A nanobody against a BMT5-like methyltransferase domain

The target is a 25S rRNA (uridine-N(3))-methyltransferase BMT5-like domain-containing protein from the Heliantheae alliance. Every structure and binding outcome here is computed, not measured.

Target: MYSHQPGSPQQQPEEEPEEGGKDVIPELYNTSQKILIACLEDFTVACEIASKLGDATNIVVMSPYSCGEMKRLYENARSQMLDLSKLGATIVFDADFHKFHEDSRINHTRYDRIILV

Starting nanobody: QVQLQESGGGLVQAGDSLRLSCAASGRTFSDYVMGWFRQAPGKEREFVAASLDTDVVADSVKGRFTISRNNAKNTVYLQMNSLKPEDTAVYYCVAQSLSGTLSFRKAGAYNYWGQGTQVTVSS

Here is the predicted structure of the unmutated complex.
């Protein structure tokens, strides 16, 4: 008896698009966003964000303390700043959080996100 | 006063290796990020490698270039293997104190720059 062969789907392999800058963390942050993180204490939260993204080249982290003060105040600060830097982040010390818009190390970038932690 | 002096540049053929050295004077650099930038003709300065406790190497040279340092001699090295014509550039030794701004990859974070050494790779 006759059988009708349904048309075999001829699918070319679907090429997954490379979406520059976007990744699997879509509701909070992605690597295409320019992010300013104001850290009132140590860099723990900044490290968590950078680690989850895996690429921090668009992240600027600012601290009100000097590098030396951070290392004296927080046991893990040195390892945190090196981890951030390895992922590509820029860390700005001695930043005035009330006047960061006047700080030439910070104010030349238009940030998509500004986070206070 | 801090001074950085590069050496080891020269003319080589594609596929060759070179080792650049940078001697730092004026103070101990054990707590400084030390590294290398390069500038090819007609291009902007490009990050190559940096080292402090950990090493970072630019993606364009990963697997071919290695940075190392000897803190007792205040010296940083760039081992360049499998050289290509596109590696032709003036190579600058750089150092940054951990004050003000910290960035391994951004030229503006580096307070100290050597005079540069020419590396030319012919095909």
């Amino acid at each position: 008896m006759y059988s009708h062969q349904p048309g075999s789907p001829q699918q070319q392999p679907e090429e997954e698009p490379e979406e520059g800058g976007k990744d699997v963390i879509p509701e909070l942050y992605n690597t295409s966003q320019k992010i300013l993180i104001a850290c009132l204490e140590d860099f723990t939260v900044a490290c968590e964000i950078a680690s989850k993204l895996g690429d921090a080249t668009n992240i600027v982290v600012m601290s009100p303390y000097s590098c030396g003060e951070m290392k004296r105040l927080y046991e893990n600060a040195r390892s945190q700043m090196l981890d951030l830097s390895k992922l590509g982040a820029t860390i700005v010390f001695d930043a005035d959080f009330h006047k960061f818009h006047e700080d030439s190390r910070i104010n030349h970038t238009r940030y998509d996100r500004i986070i206070l932690v | 006063q801090v001074q950085l002096q590069e050496s080891g540049g020269g003319l080589v053929q594609a596929g060759d290796s070179l080792r650049l050295s940078c001697a730092a004077s004026g103070r101990t650099f054990s707590d400084y990020v030390m590294g290398w930038f390069r500038q090819a003709p007609g291009k902007e300065r490009e990050f190559v490698a940096a080292s402090l406790d950990t090493d970072v190497v630019a993606d364009s040279v990963k697997g071919r270039f290695t940075i190392s340092r000897n803190n007792a001699k205040n010296t940083v090295y760039l081992q360049m293997n499998s050289l290509k014509p596109e590696d032709t550039a003036v190579y600058y030794c750089v150092a940054q104190s951990l004050s003000g701004t910290l960035s391994f990859r951004k030229a503006g974070a580096y307070n100290y720059w050597g005079q540069g050494t020419q590396v030319t790779v012919s095909s």

Numbering is sequential along each chain, without an antibody scheme. Residues belong to the nanobody unless marked "target".

Initially, CDR3 lies along a target strand, with G100 and L102 pairing backbone to backbone with target F93 and I91. CDR2 and F104 cover the neighbouring helix around target L82, while D31 and D53 form salt bridges to target R78. Each mutant is made from the best design so far, the incumbent.

1. Problem: In CDR3, G100 bonds to target F93 and R105, T101 grazes the strand, and F104 contacts target L82 and S85. With G100M, T101W and F104Y, does predicted binding go down? Solution: Yes, sharply. M100 keeps the backbone bonds and W101 packs against target T90, V92 and R105, but Y104 leaves target L82 and K106 loses its bond to target T90. The added bulk may unseat the loop.

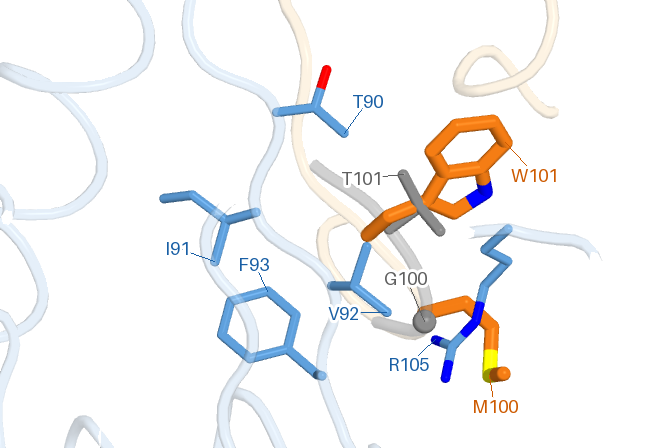
G100M and T101W near target T90, V92, F93 and R105, with old side chains gray, new ones orange and target residues blue. In every panel, a dashed line is a polar contact in that particular model; the discussion ignores those that don't recur across predictions.

2. Problem: V56 in CDR2 rests on target K86; A109 and N111 in CDR3 make no steady contact. How is the V56A, A109F, N111D mutant predicted to bind? Solution: More tightly, so it becomes the incumbent. A56 only brushes target K86 and D111 remains free, but F109 reaches target T90. T54 gains packing on target L82, and D55 and S103 bond to target K86 and T90. These gains plausibly outweigh losing D31's salt bridge to target R78.

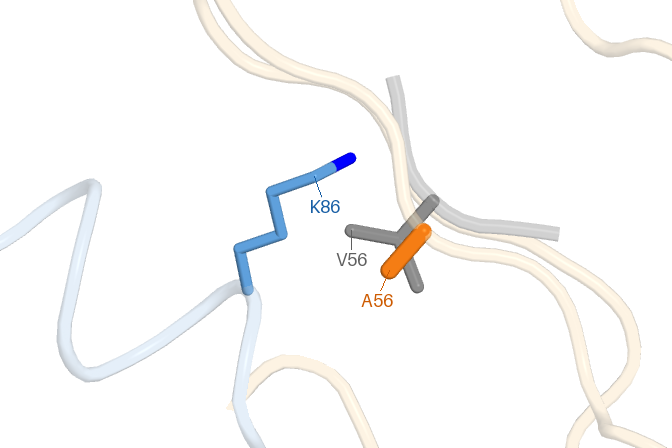
V56A beside target K86.

3. Problem: D31 in CDR1 now grazes target R78, and L52 in CDR2 covers target L82. Would D31Y with L52V give a stronger or weaker predicted binder? Solution: Much weaker. No reliable pose emerges, so the cause is uncertain; valine may be too short to cover target L82.

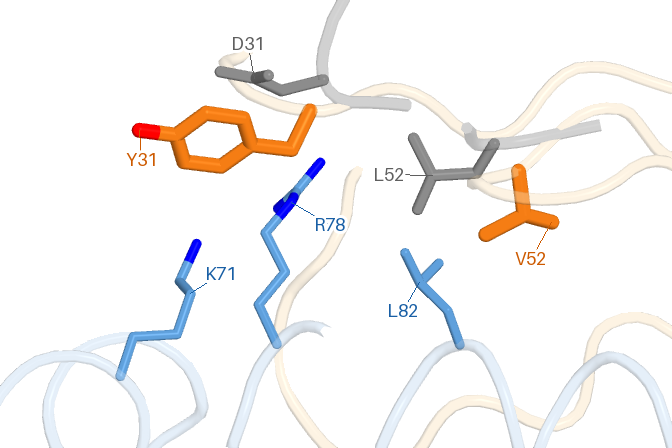
D31Y and L52V laid onto the earlier pose, near target K71, R78 and L82.

4. Problem: D53 pairs with target R78 and touches target L82; F109 rests on target T90. Is the D53L, F109Y mutant expected to keep, gain or lose binding? Solution: To lose it heavily. The complex cannot be modelled confidently. Leucine cannot form the salt bridge, a likely cost, though the tyrosine may contribute.

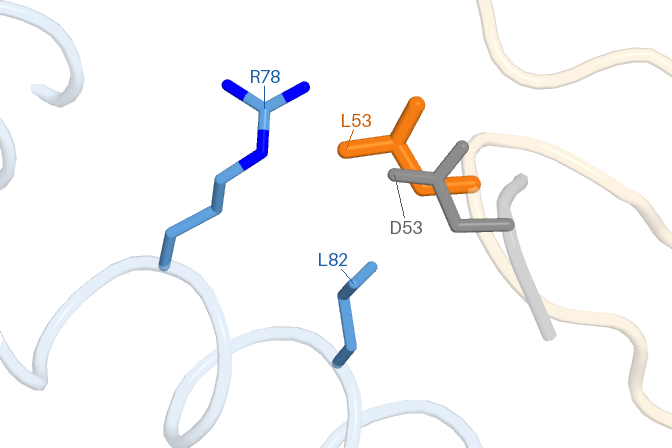
D53L near target R78 and L82.

5. Problem: S99 in CDR3 skims target D94, and F109 packs against target T90. Do S99H and F109R lower predicted binding? Solution: Yes, greatly. H99 finds no steady partner, R109 trades the packing for a bond to target R105's backbone, and D55 releases target K86. The new bond may be poor compensation for the ring.

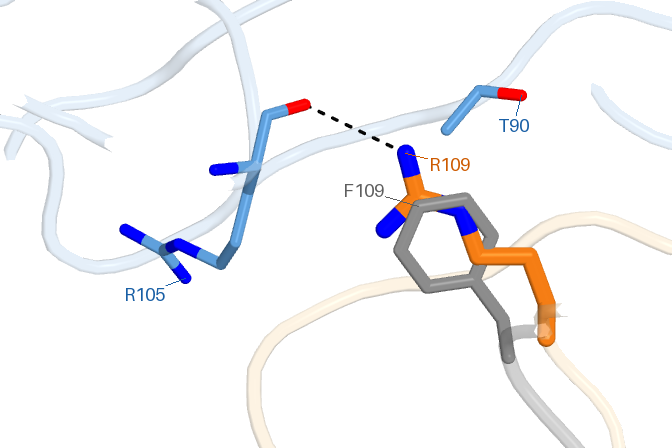
F109R near target T90 and R105.

6. Problem: Neither T28 in CDR1 nor G108 in CDR3 steadily touches the target. How does the T28S, G108E mutant compare in predicted binding? Solution: It binds more tightly, and both mutations carry forward. Neither new residue makes steady contact, so the contacts leave this gain unexplained.

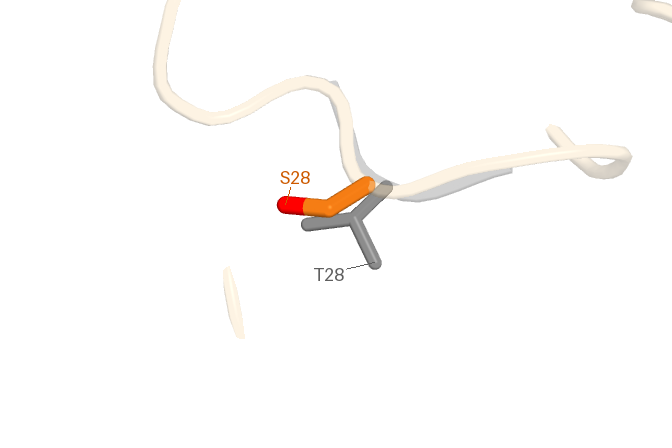
T28S, with no target residue near enough to draw.

7. Problem: T54 touches target L82, G100 pairs with the strand, and F104 now lies against target S85 and K86. Would T54I, G100Y and F104S strengthen or weaken predicted binding? Solution: Weaken it severely, leaving no trustworthy pose. Removing F104's ring may strip packing from the helix, but its effect cannot be separated from the others.

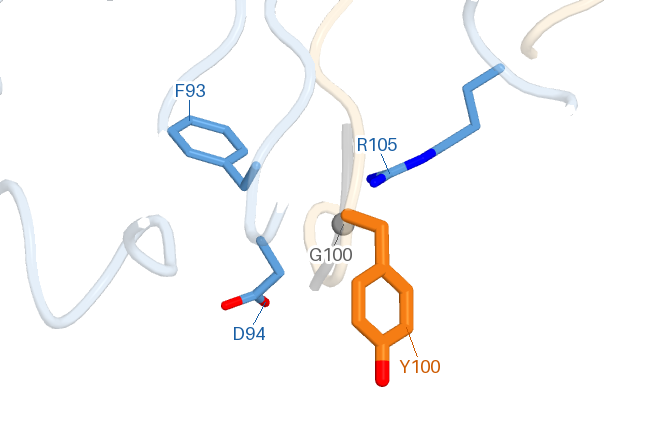
G100Y near target F93, D94 and R105.

8. Problem: T101 brushes the strand, while the nanobody's R105 contacts target G88 and bonds to target K86's backbone. What is expected of T101I with R105N? Solution: A large loss of binding. I101 meets target R105 and K106 bonds to target T57, but N105 keeps only the target G88 contact. D55 and L98 also release target K86 and C67. Asparagine probably lacks arginine's reach.

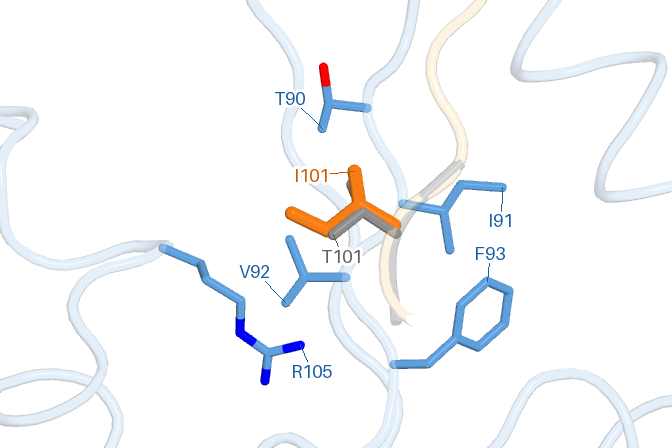
T101I near target T90, V92, F93 and R105.

9. Problem: D55 makes a backbone hydrogen bond with target K86, L98 touches target C67, and F109 touches target T90. With D55H, L98F and F109I, does predicted binding drop? Solution: Yes, steeply. F98 retains its contact, but H55 loses the bond, I109 has no steady partner, and L102 leaves target M81. These scattered losses suggest a looser fit overall.

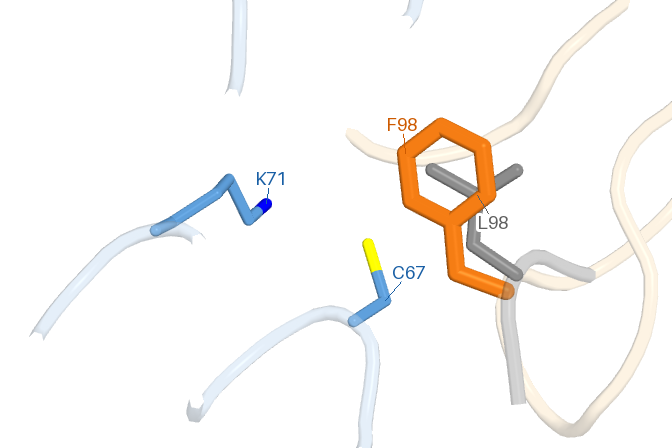
L98F near target C67 and K71.

10. Problem: L98 contacts target C67, G100 pairs with the strand, and L102 nestles against target M81 and I91. How is the L98Y, G100L, L102N mutant predicted to bind? Solution: Far more weakly, with no dependable placement. Polar asparagine would suit that hydrophobic patch poorly, though it is only one of three suspects.

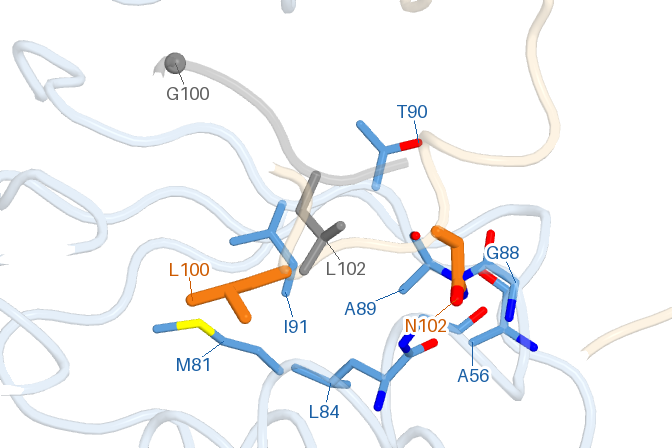
G100L and L102N laid onto the earlier pose, near target M81, S85 and I91.

11. Problem: D53 pairs with target R78, S99 skims target D94, and S103 hydrogen-bonds to target T90. Would D53S, S99E and S103R make a stronger or weaker predicted binder? Solution: Much weaker. Without a credible pose, lost charge pairing at 53, repulsion from target D94 and crowding at target T90 are only possibilities.

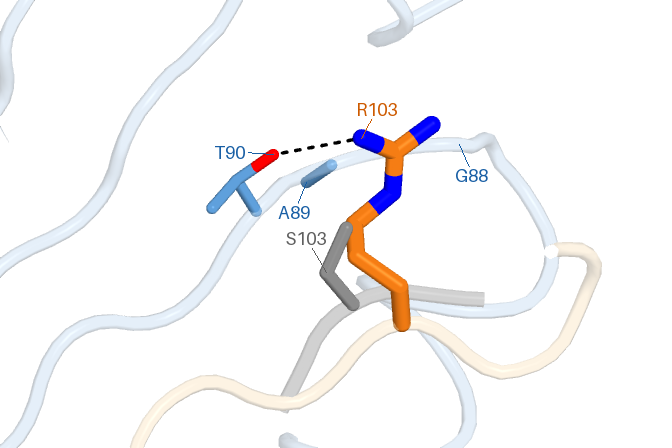
S103R near target G88, A89 and T90.

12. Problem: In CDR2, D53 contacts target R78 and L82, and D55 bonds to target K86. Is the D53E, D55T mutant expected to keep, gain or lose binding? Solution: To gain, making it the incumbent. Both positions retain their contacts, and T101 now packs against target V92. The longer glutamate may reach target R78 more comfortably, although neither mutation is tested alone.

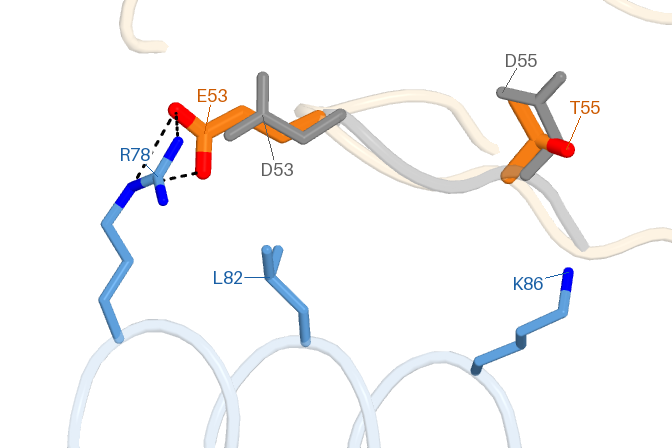
D53E and D55T near target R78, L82 and K86.

13. Problem: E53 holds the salt bridge; the nanobody's R105 lies against target T57 and G88 and bonds to target K86. Do E53M and R105N reduce predicted binding? Solution: Yes, substantially. M53 packs against target R78 and L82 without charge pairing, N105 hardly reaches the target, and T55 loses its bond. Packing seems unable to replace these polar links.

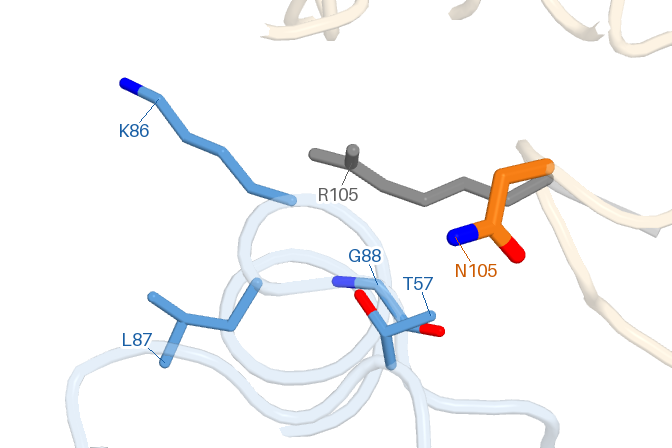
R105N near target T57, K86 and G88.

14. Problem: F104 covers target S85 and K86, and its neighbour R105 spans target T57, K86 and G88. How does the F104L, R105Y mutant compare in predicted binding? Solution: It binds far more weakly. L104 keeps both contacts and Y105 still bonds to target K86, but target T57 is released, T54 leaves target L82, and F109 leaves target R105. Changed shapes may disturb the surrounding packing.

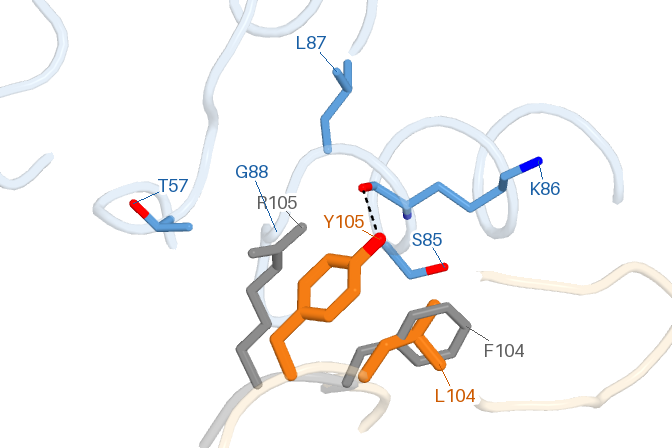
R105Y and F104L near target T57, S85, K86 and G88.

15. Problem: G100 and L102 pair with the strand, and L102 also packs against target M81 and I91. Would G100E with L102I give stronger or weaker predicted binding? Solution: Neither; it is comparable, and the incumbent stays. The backbone bonds persist, and I102 adds contact with target F93. Isoleucine apparently preserves the hydrophobic fit, and glycine is dispensable in this combination.

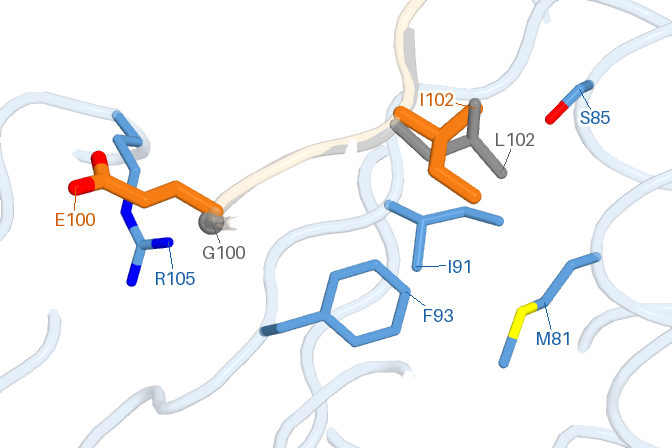
L102I and G100E near target M81, I91, F93 and R105.

16. Problem: F29 in CDR1 has no steady contact, T54 touches target L82, and the nanobody's R105 grips the helix end. Should F29I, T54V and R105G keep, gain or lose predicted binding? Solution: Lose it, by a wide margin. I29 stays free and V54 keeps its packing, but G105 makes no steady contact and T55 releases target K86. The missing arginine is the likeliest cause.

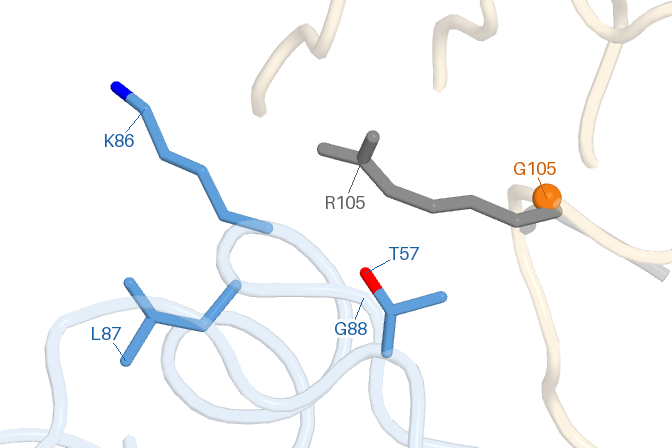
R105G near target T57, K86 and G88.

The best design is mutant 12, carrying T28S, D53E, D55T, V56A, G108E, A109F and N111D. Its modelled interface is confident, and its predicted binding far exceeds the start's.

Final nanobody: QVQLQESGGGLVQAGDSLRLSCAASGRSFSDYVMGWFRQAPGKEREFVAASLETTAVADSVKGRFTISRNNAKNTVYLQMNSLKPEDTAVYYCVAQSLSGTLSFRKAEFYDYWGQGTQVTVSS

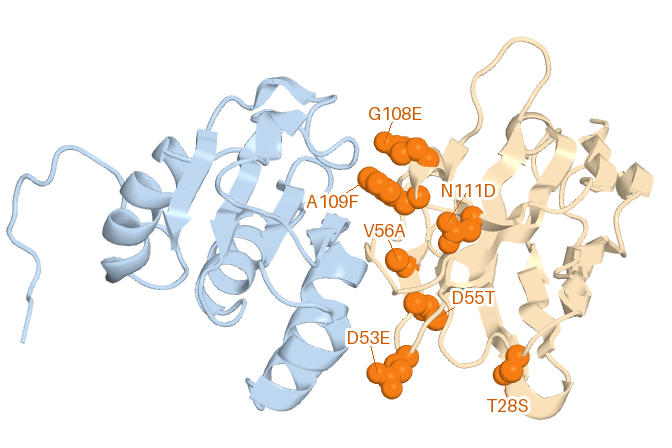
The final complex, with the target pale blue, the nanobody pale orange and mutated side chains as orange spheres.

For this target, the predictions favor backbone pairing from positions 100 and 102 to target F93 and I91, with leucine or isoleucine at 102 against target M81. On the helix, they favor an acid at 53 for target R78, L52 and T54 over target L82, a backbone bond between position 55 and target K86, and F104 against target S85 and K86. Long R105 caps the helix end, while small, polar S103 and aromatic F109 meet target T90.

They disfavor removing the charge at 53, replacing the nanobody's R105, F104 or F109, and placing bulky hydrophobic residues at 100 or 101. Because every mutant combines mutations, these preferences remain inferences, best supported at 53 and 105.